Our target was the HicB-like antitoxin of toxin-antitoxin system domain-containing protein from Lentilactobacillus.

Target sequence: MVKENARKLTYPIILHHEEIGYSVEIPDIDGAWTRGITKEEALNKAKNIIGTALIDQSKCPKPTPLKDIILSSNNGDAKTTVTVDMDYYQQLMSGKATRRKNA

Starting antibody Fv, numbered sequentially along each chain: VH: QVQLVQSGAEVKKPGSSVKVSCKASGYTSRYYLIEWVRQAPGQGLEWMGIISLSSGKTDYNQRFKGRVTITADESTSTAYMELSSLRSEDTAVYYCARESAGRGGAFDLWGQGTLVTVSS VL: DIVMTQTPLSLSVTPGQPASISCRSSQSLVLSRGKVPLHWYLQKPGQSPQLLIYEMSNRASGVPDRFSGSGSGTDFTLKISRVEAEDVGVYYCMQTRRIHSTFGQGTKLEIK

Co-folded model of the target and the binder:
Amino acid sequence: MVKENARKLTYPIILHHEEIGYSVEIPDIDGAWTRGITKEEALNKAKNIIGTALIDQSKCPKPTPLKDIILSSNNGDAKTTVTVDMDYYQQLMSGKATRRKNA
Amino acid sequence: QVQLVQSGAEVKKPGSSVKVSCKASGYTSRYYLIEWVRQAPGQGLEWMGIISLSSGKTDYNQRFKGRVTITADESTSTAYMELSSLRSEDTAVYYCARESAGRGGAFDLWGQGTLVTVSS
Amino acid sequence: DIVMTQTPLSLSVTPGQPASISCRSSQSLVLSRGKVPLHWYLQKPGQSPQLLIYEMSNRASGVPDRFSGSGSGTDFTLKISRVEAEDVGVYYCMQTRRIHSTFGQGTKLEIK
Repeated sequence: MVKENARKLTYPIILHHEEIGYSVEIPDIDGAWTRGITKEEALNKAKNIIGTALIDQSKCPKPTPLKDIILSSNNGDAKTTVTVDMDYYQQLMSGKATRRKNA
Repeated sequence: QVQLVQSGAEVKKPGSSVKVSCKASGYTSRYYLIEWVRQAPGQGLEWMGIISLSSGKTDYNQRFKGRVTITADESTSTAYMELSSLRSEDTAVYYCARESAGRGGAFDLWGQGTLVTVSS
Repeated sequence: DIVMTQTPLSLSVTPGQPASISCRSSQSLVLSRGKVPLHWYLQKPGQSPQLLIYEMSNRASGVPDRFSGSGSGTDFTLKISRVEAEDVGVYYCMQTRRIHSTFGQGTKLEIK
């Protein structure tokens, strides 16, 4: 691995703020869903799902544009993007990087 | 190979406390949540609470709030559940479980269970 | 809390015959993108629970295709097309729509 820039993938997510905790839906990863007690945990688990699903793929799903994500009328919902550093994630899976709380 | 290995069975007197450990061995993401579930003899499964191994944040079933304390040691990948002021009704098998990352929060890995017997 | 109600609480089935277990939630479990965090477990005698079906209809790894799940936002069904002796145990539905996960009461399946 010589002089290559870190490979980053960006996908839309739907974030739900619930009475206790948070959940994240990831439309482009087969609608995968995860949750955490804190927002940061839910987002980090969403990044982990994206990284795990795509680490061995030569072709990645095309991200759905944010404008095409339709939120339900129920509130507490937001839409945003998350960016996964595939090089960092690959190093993490191989044991070469130390996990960070907000990675 | 990922496993959840729990501490051994315990016999306790009413009024005392018990602390059950649950160690994750093998590779696992530190972002998984560890759940605690108990099962009294002949009874169903009852959710007790949850902890994040990475943040130490918890949430508890209100039925147990005040008597249950869940903690974690991220450096050893071990979660602990302590139940205080034990009563005979607390006799049960106590399980830890891991919530899956990509299966909607399903508990896809369970410890072997720890029998706690409360008797005088 | 979301209350999960199973019916029946027990059933006895001749090997080779089908079985059906119902689970109802006190609130809709459907997420905005259609996923339903409703799961099914089997606890065989003397064992820890094992995941059978996740997100209403997906079989966990290694689960035979005679097991299937279906449902709506509040009404869910686990079906076993042909019951085998190894299927004995207690079946639980569980929701993870909320951090406070809740289980149904369990359905004990026995072989006649």

Every structure and binding effect here was predicted from computer models, and none was measured.

We began with heavy-chain L33D and light-chain R33K, and predicted binding went neither up nor down. Heavy-chain Asp33 gained a salt bridge to target Lys45 but sat near the like charge of target Glu41. Light-chain Lys33 traded contacts with target Ile14 and Glu25 for Pro27. Gains and losses may have cancelled, and the starting design remained our template, the best so far.

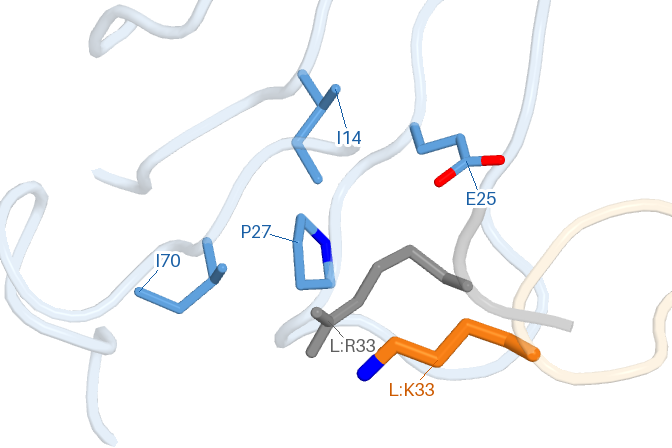
Light-chain R33K near target Ile14, Glu25 and Pro27, with the old side chain gray, the new one orange and the target blue. Throughout, dashed lines are the polar contacts of just the one model drawn; some don't hold up in repeat predictions, and the text doesn't count them.

Heavy-chain S55H with light-chain L31I gave a poorer predicted binder than the template. Heavy-chain Ser55 had hydrogen-bonded to target Glu41, and light-chain Leu31 had rested against target Trp33. The candidate could not be placed reliably, so neither substitution could be singled out.

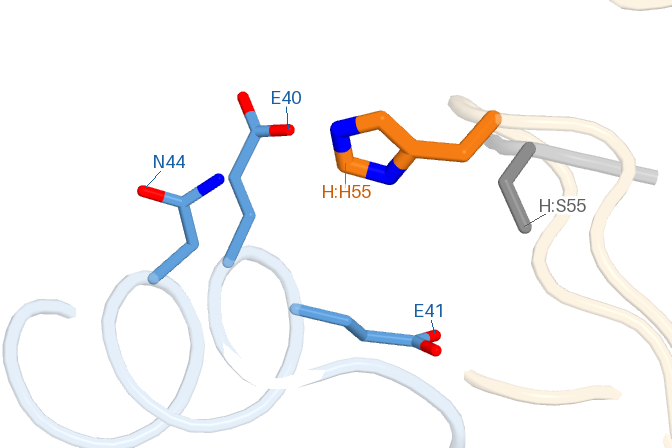
Heavy-chain S55H near target Glu40, Glu41 and Asn44.

With heavy-chain Y27F/S54H, computed binding stayed put. Phe27 gave up the tyrosine's hydrogen bond and packing with target Arg99, and His54 found no lasting partner. That contact with target Arg99 therefore looked dispensable.

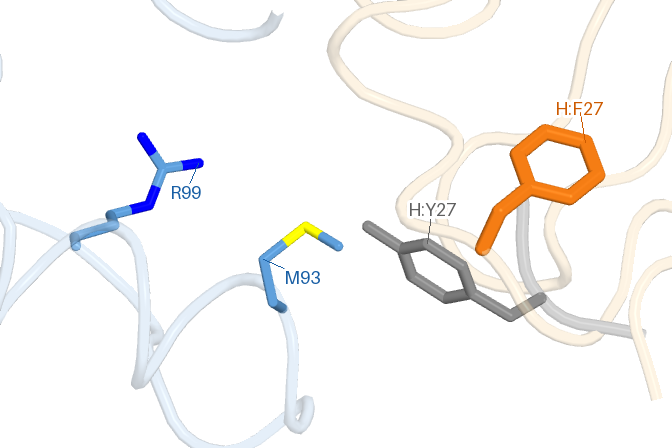
Heavy-chain Y27F near target Met93 and Arg99.

Heavy-chain S52N with light-chain S32T greatly weakened predicted affinity. These serines had hydrogen-bonded to target Glu41 and Glu25, respectively. Larger side chains might have disturbed those bonds, although no dependable structure emerged to show it.

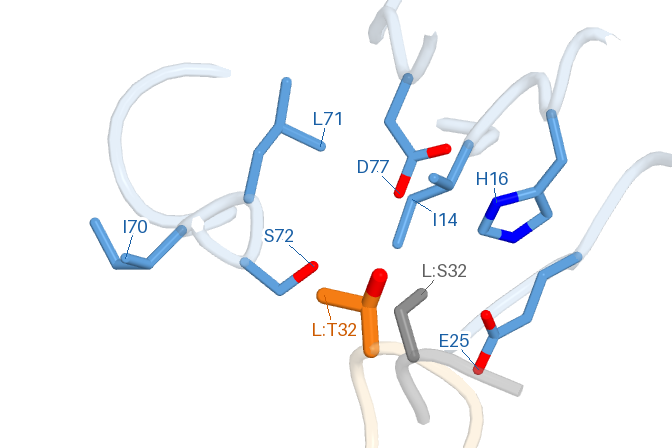
Light-chain S32T near target Ile14, His16 and Glu25.

Heavy-chain E99W/A101I was expected to weaken binding severely. Heavy-chain Glu99 had formed salt bridges with target Arg35 and Lys45, while the backbone of heavy-chain Ala101 had bonded to target Thr34. The new arrangement was uncertain, but removing that negative charge while adding bulk seemed a plausible cause.

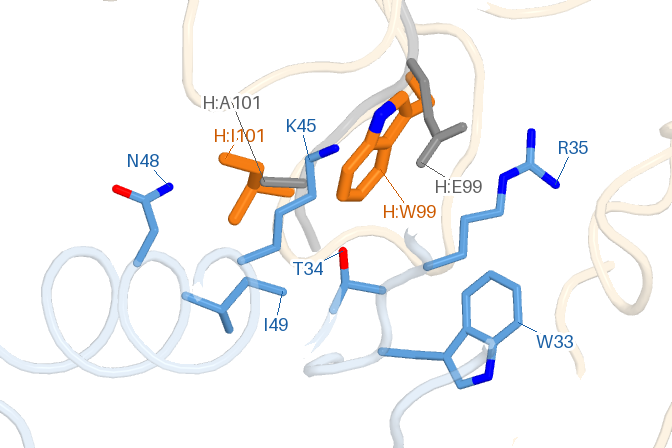
Heavy-chain E99W/A101I near target Thr34, Arg35 and Lys45.

The light-chain R33N/I99R candidate, built from the same template, was by far the weaker predicted binder and had no settled placement. Light-chain Arg33 had touched target Ile14 and Glu25, and light-chain Ile99 had lain against target Ile20 and Arg35. Arginine in place of that isoleucine may have brought two positive charges together.

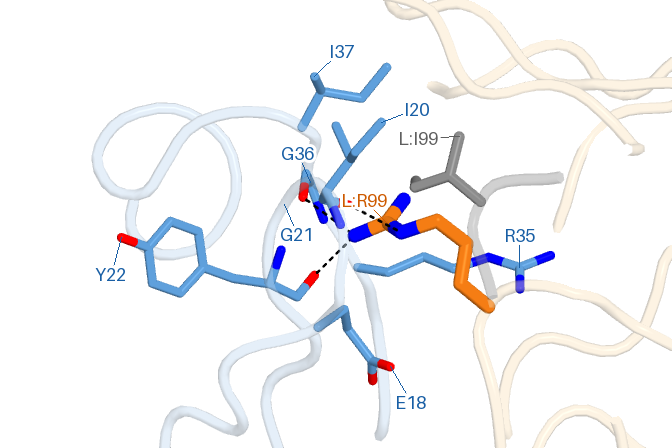
Light-chain I99R near target Glu18, Ile20 and Arg35.

For heavy-chain S29F with light-chain R98K, the predicted direction was downward. Heavy-chain Ser29 had only grazed target Arg99. Light-chain Arg98 had bonded to target Arg35 through backbone, which lysine could in principle preserve. Without a trustworthy model of the complex, the decline went unexplained.

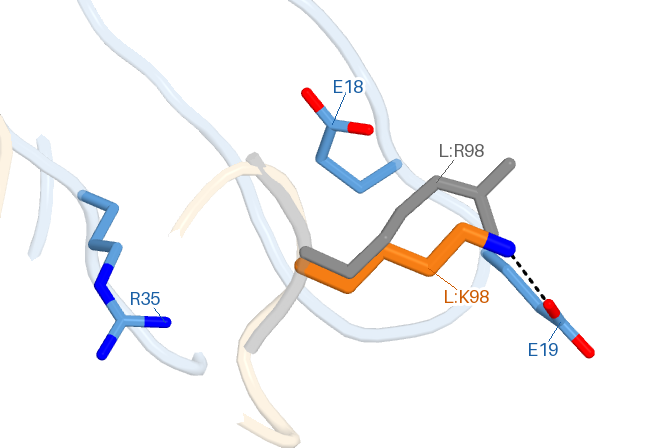
Light-chain R98K near target Glu18, Glu19 and Arg35.

Heavy-chain E99Y with light-chain S32R made a much poorer predicted binder, with no clear binding geometry. Like tryptophan earlier, tyrosine could not supply a charge to pair with target Arg35 and Lys45. Replacing the small serine beside target Glu25 may also have contributed.

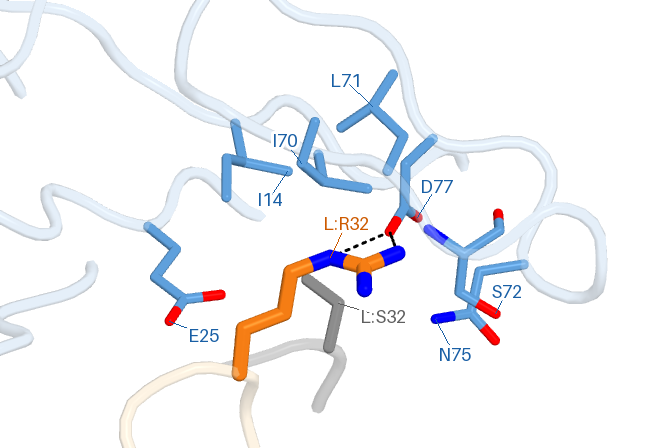
Light-chain S32R near target Ile14, Glu25 and Asp77.

When heavy-chain S29K and light-chain I99V were made, computed binding fell sharply. Valine offered less surface to target Ile20 and Arg35, and lysine could have put a positive charge near target Arg99. Both explanations remained conjecture, because the candidate's position was unresolved.

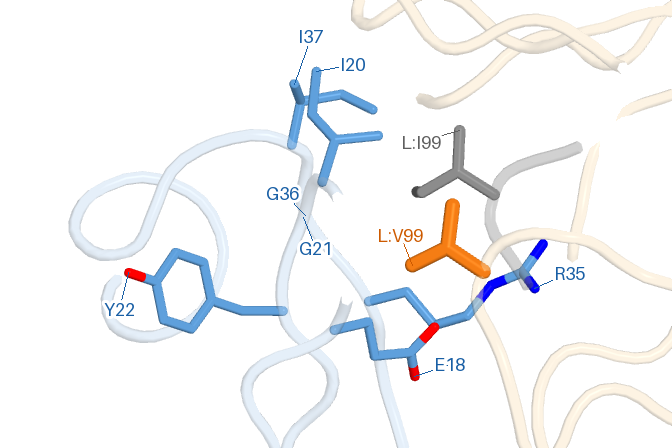
Light-chain I99V near target Ile20 and Arg35.

Heavy-chain G102D/F107L greatly improved predicted affinity. Asp102 merely brushed target Ile49, much as glycine had, and Leu107 lost the phenylalanine's faint contact with target Arg35. Nearby, heavy-chain Ala101 now leaned on target Lys45, which heavy-chain Tyr31 released. These contacts hardly explained so large a gain; perhaps the pair favored a better loop shape. Both substitutions entered the template.

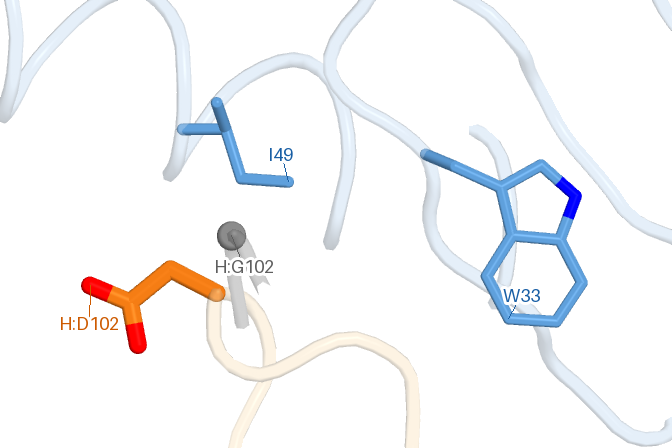
Heavy-chain G102D near target Trp33 and Ile49.

Heavy-chain Y32F with light-chain L31V was expected to strengthen binding. Heavy-chain Phe32 stayed at the fringe of target Glu41, and light-chain Val31 kept the packing against target Trp33. Meanwhile, light-chain Ser32 gained a backbone hydrogen bond to target Glu25, and light-chain Lys35 reached target Trp33. The smaller valine may have let its loop settle closer, though it was never tested alone. This candidate became the template.

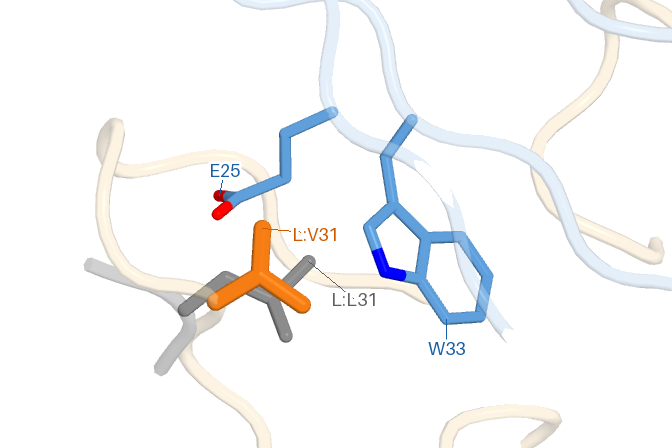
Light-chain L31V near target Glu25 and Trp33.

The heavy-chain S55M/D102Y candidate, built from that new template, was much the weaker binder in the prediction. The serine and aspartate had only skimmed target Thr38 and Ile49, respectively. Added bulk might have been responsible, but there was no credible complex to inspect.

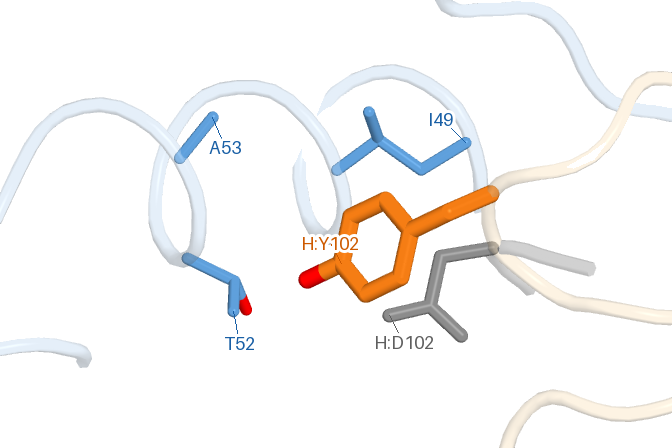
Heavy-chain D102Y near target Ile49, Thr52 and Ala53.

Heavy-chain E35D with light-chain E55W sent predicted binding steeply downward. Heavy-chain Asp35 kept the salt bridge to target Arg35, and light-chain Trp55 made fuller contact with target Trp33. Elsewhere, despite new hydrogen bonds to target Glu41, heavy-chain Leu33, Ile50 and Ala101 lost their respective contacts with target Glu41, Ile37 and Thr34. The shorter acid or the larger ring may have shifted the whole fit.

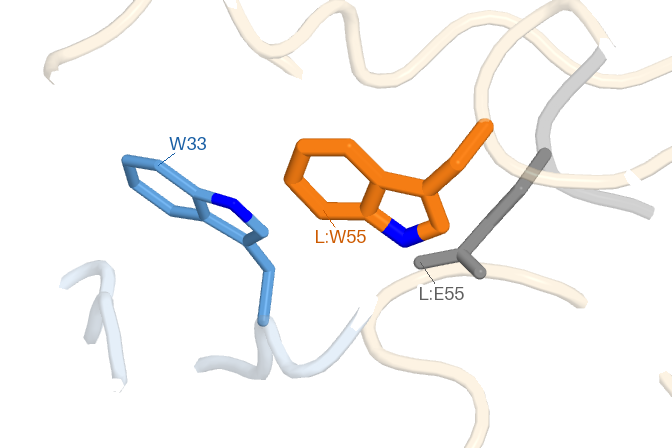
Light-chain E55W near target Trp33.

Heavy-chain D102Y with light-chain N58K was modelled as a poorer binder than the template. Heavy-chain Tyr102 packed against target Ile49 and Thr52 and hydrogen-bonded to the latter, while light-chain position 58 stayed out of steady contact. However, heavy-chain Ala101 left target Asn48, and light-chain Lys35 left target Trp33. The tyrosine's new contacts may have come at the expense of existing ones.

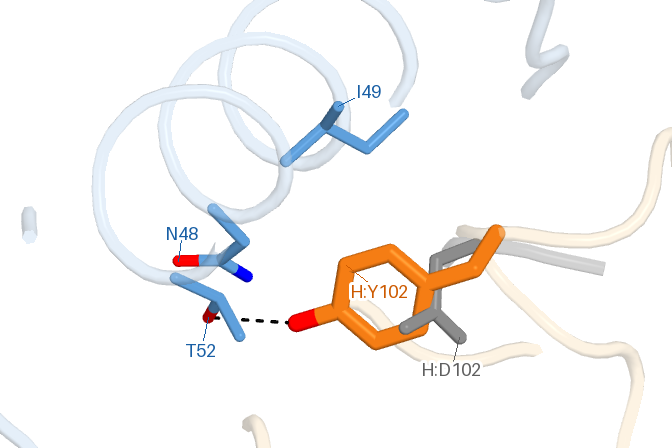
Heavy-chain D102Y near target Asn48, Ile49 and Thr52.

With heavy-chain S29W and light-chain R33H, computed binding went down. The tryptophan scarcely reached target Arg100. The histidine kept the arginine's packing against target Pro27 and Gly31, but bonded to target Glu25 through its side chain instead of backbone. These modest differences did not clearly explain the loss.

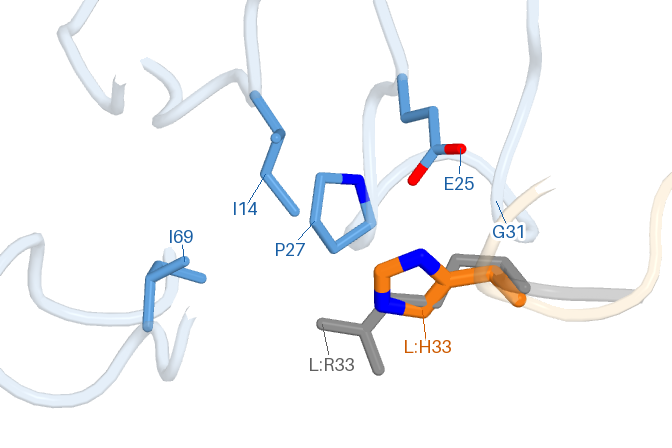
Light-chain R33H near target Glu25, Pro27 and Gly31.

Heavy-chain S29F/Y31D left predicted affinity about where it was. Phe29, like the serine, had no steady partner, and Asp31 exchanged the tyrosine's contacts with target Asn44 for packing against target Arg99. Gains and losses elsewhere apparently balanced, and the template stood.

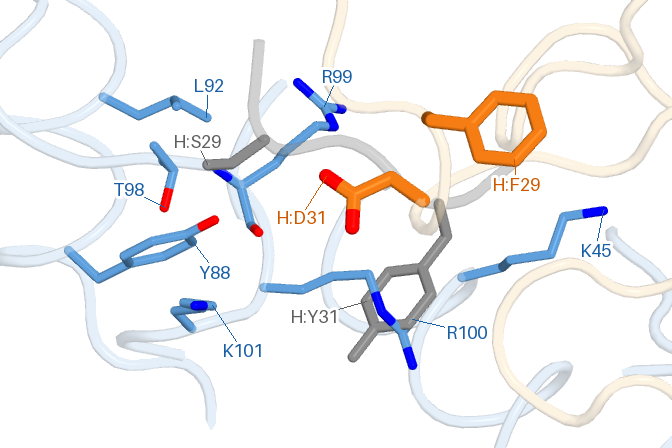
Heavy-chain S29F/Y31D near target Lys45, Arg99 and Arg100.

The best design overall thus carried heavy-chain Y32F/G102D/F107L and light-chain L31V. It was predicted to bind far better than the start, with a confidently modelled interface.

Final sequence: VH: QVQLVQSGAEVKKPGSSVKVSCKASGYTSRYFLIEWVRQAPGQGLEWMGIISLSSGKTDYNQRFKGRVTITADESTSTAYMELSSLRSEDTAVYYCARESADRGGALDLWGQGTLVTVSS VL: DIVMTQTPLSLSVTPGQPASISCRSSQSLVVSRGKVPLHWYLQKPGQSPQLLIYEMSNRASGVPDRFSGSGSGTDFTLKISRVEAEDVGVYYCMQTRRIHSTFGQGTKLEIK

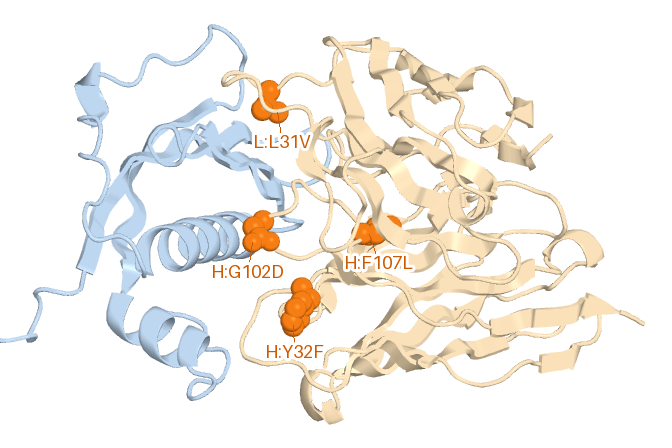
The whole final complex, with the target pale blue, the binder pale orange and the substituted side chains as orange spheres.

So what did this target want? The predictions favored acids facing its basic residues: heavy-chain Glu35 and Glu99 at target Arg35, with the latter glutamate also reaching target Lys45. Light-chain Thr96, Arg98 and Ser101 added hydrogen bonds to that arginine, while hydrophobic light-chain Ile99 covered it and target Ile20. They also favored small hydroxyl side chains facing its acids, with heavy-chain Ser52 at target Glu41 and light-chain Ser32 at target Glu25. Compact light-chain Val31 and Pro37 lay against target Trp33, and the largest gain came from heavy-chain Asp102 and Leu107 together, despite their minimal contact.

The predictions argued against aromatics at heavy-chain 99 or 102, bulk at position 55 of either chain, shortening heavy-chain Glu35, and replacing light-chain Ser32 or Ile99. Because substitutions always came in pairs, each of those warnings remained an inference.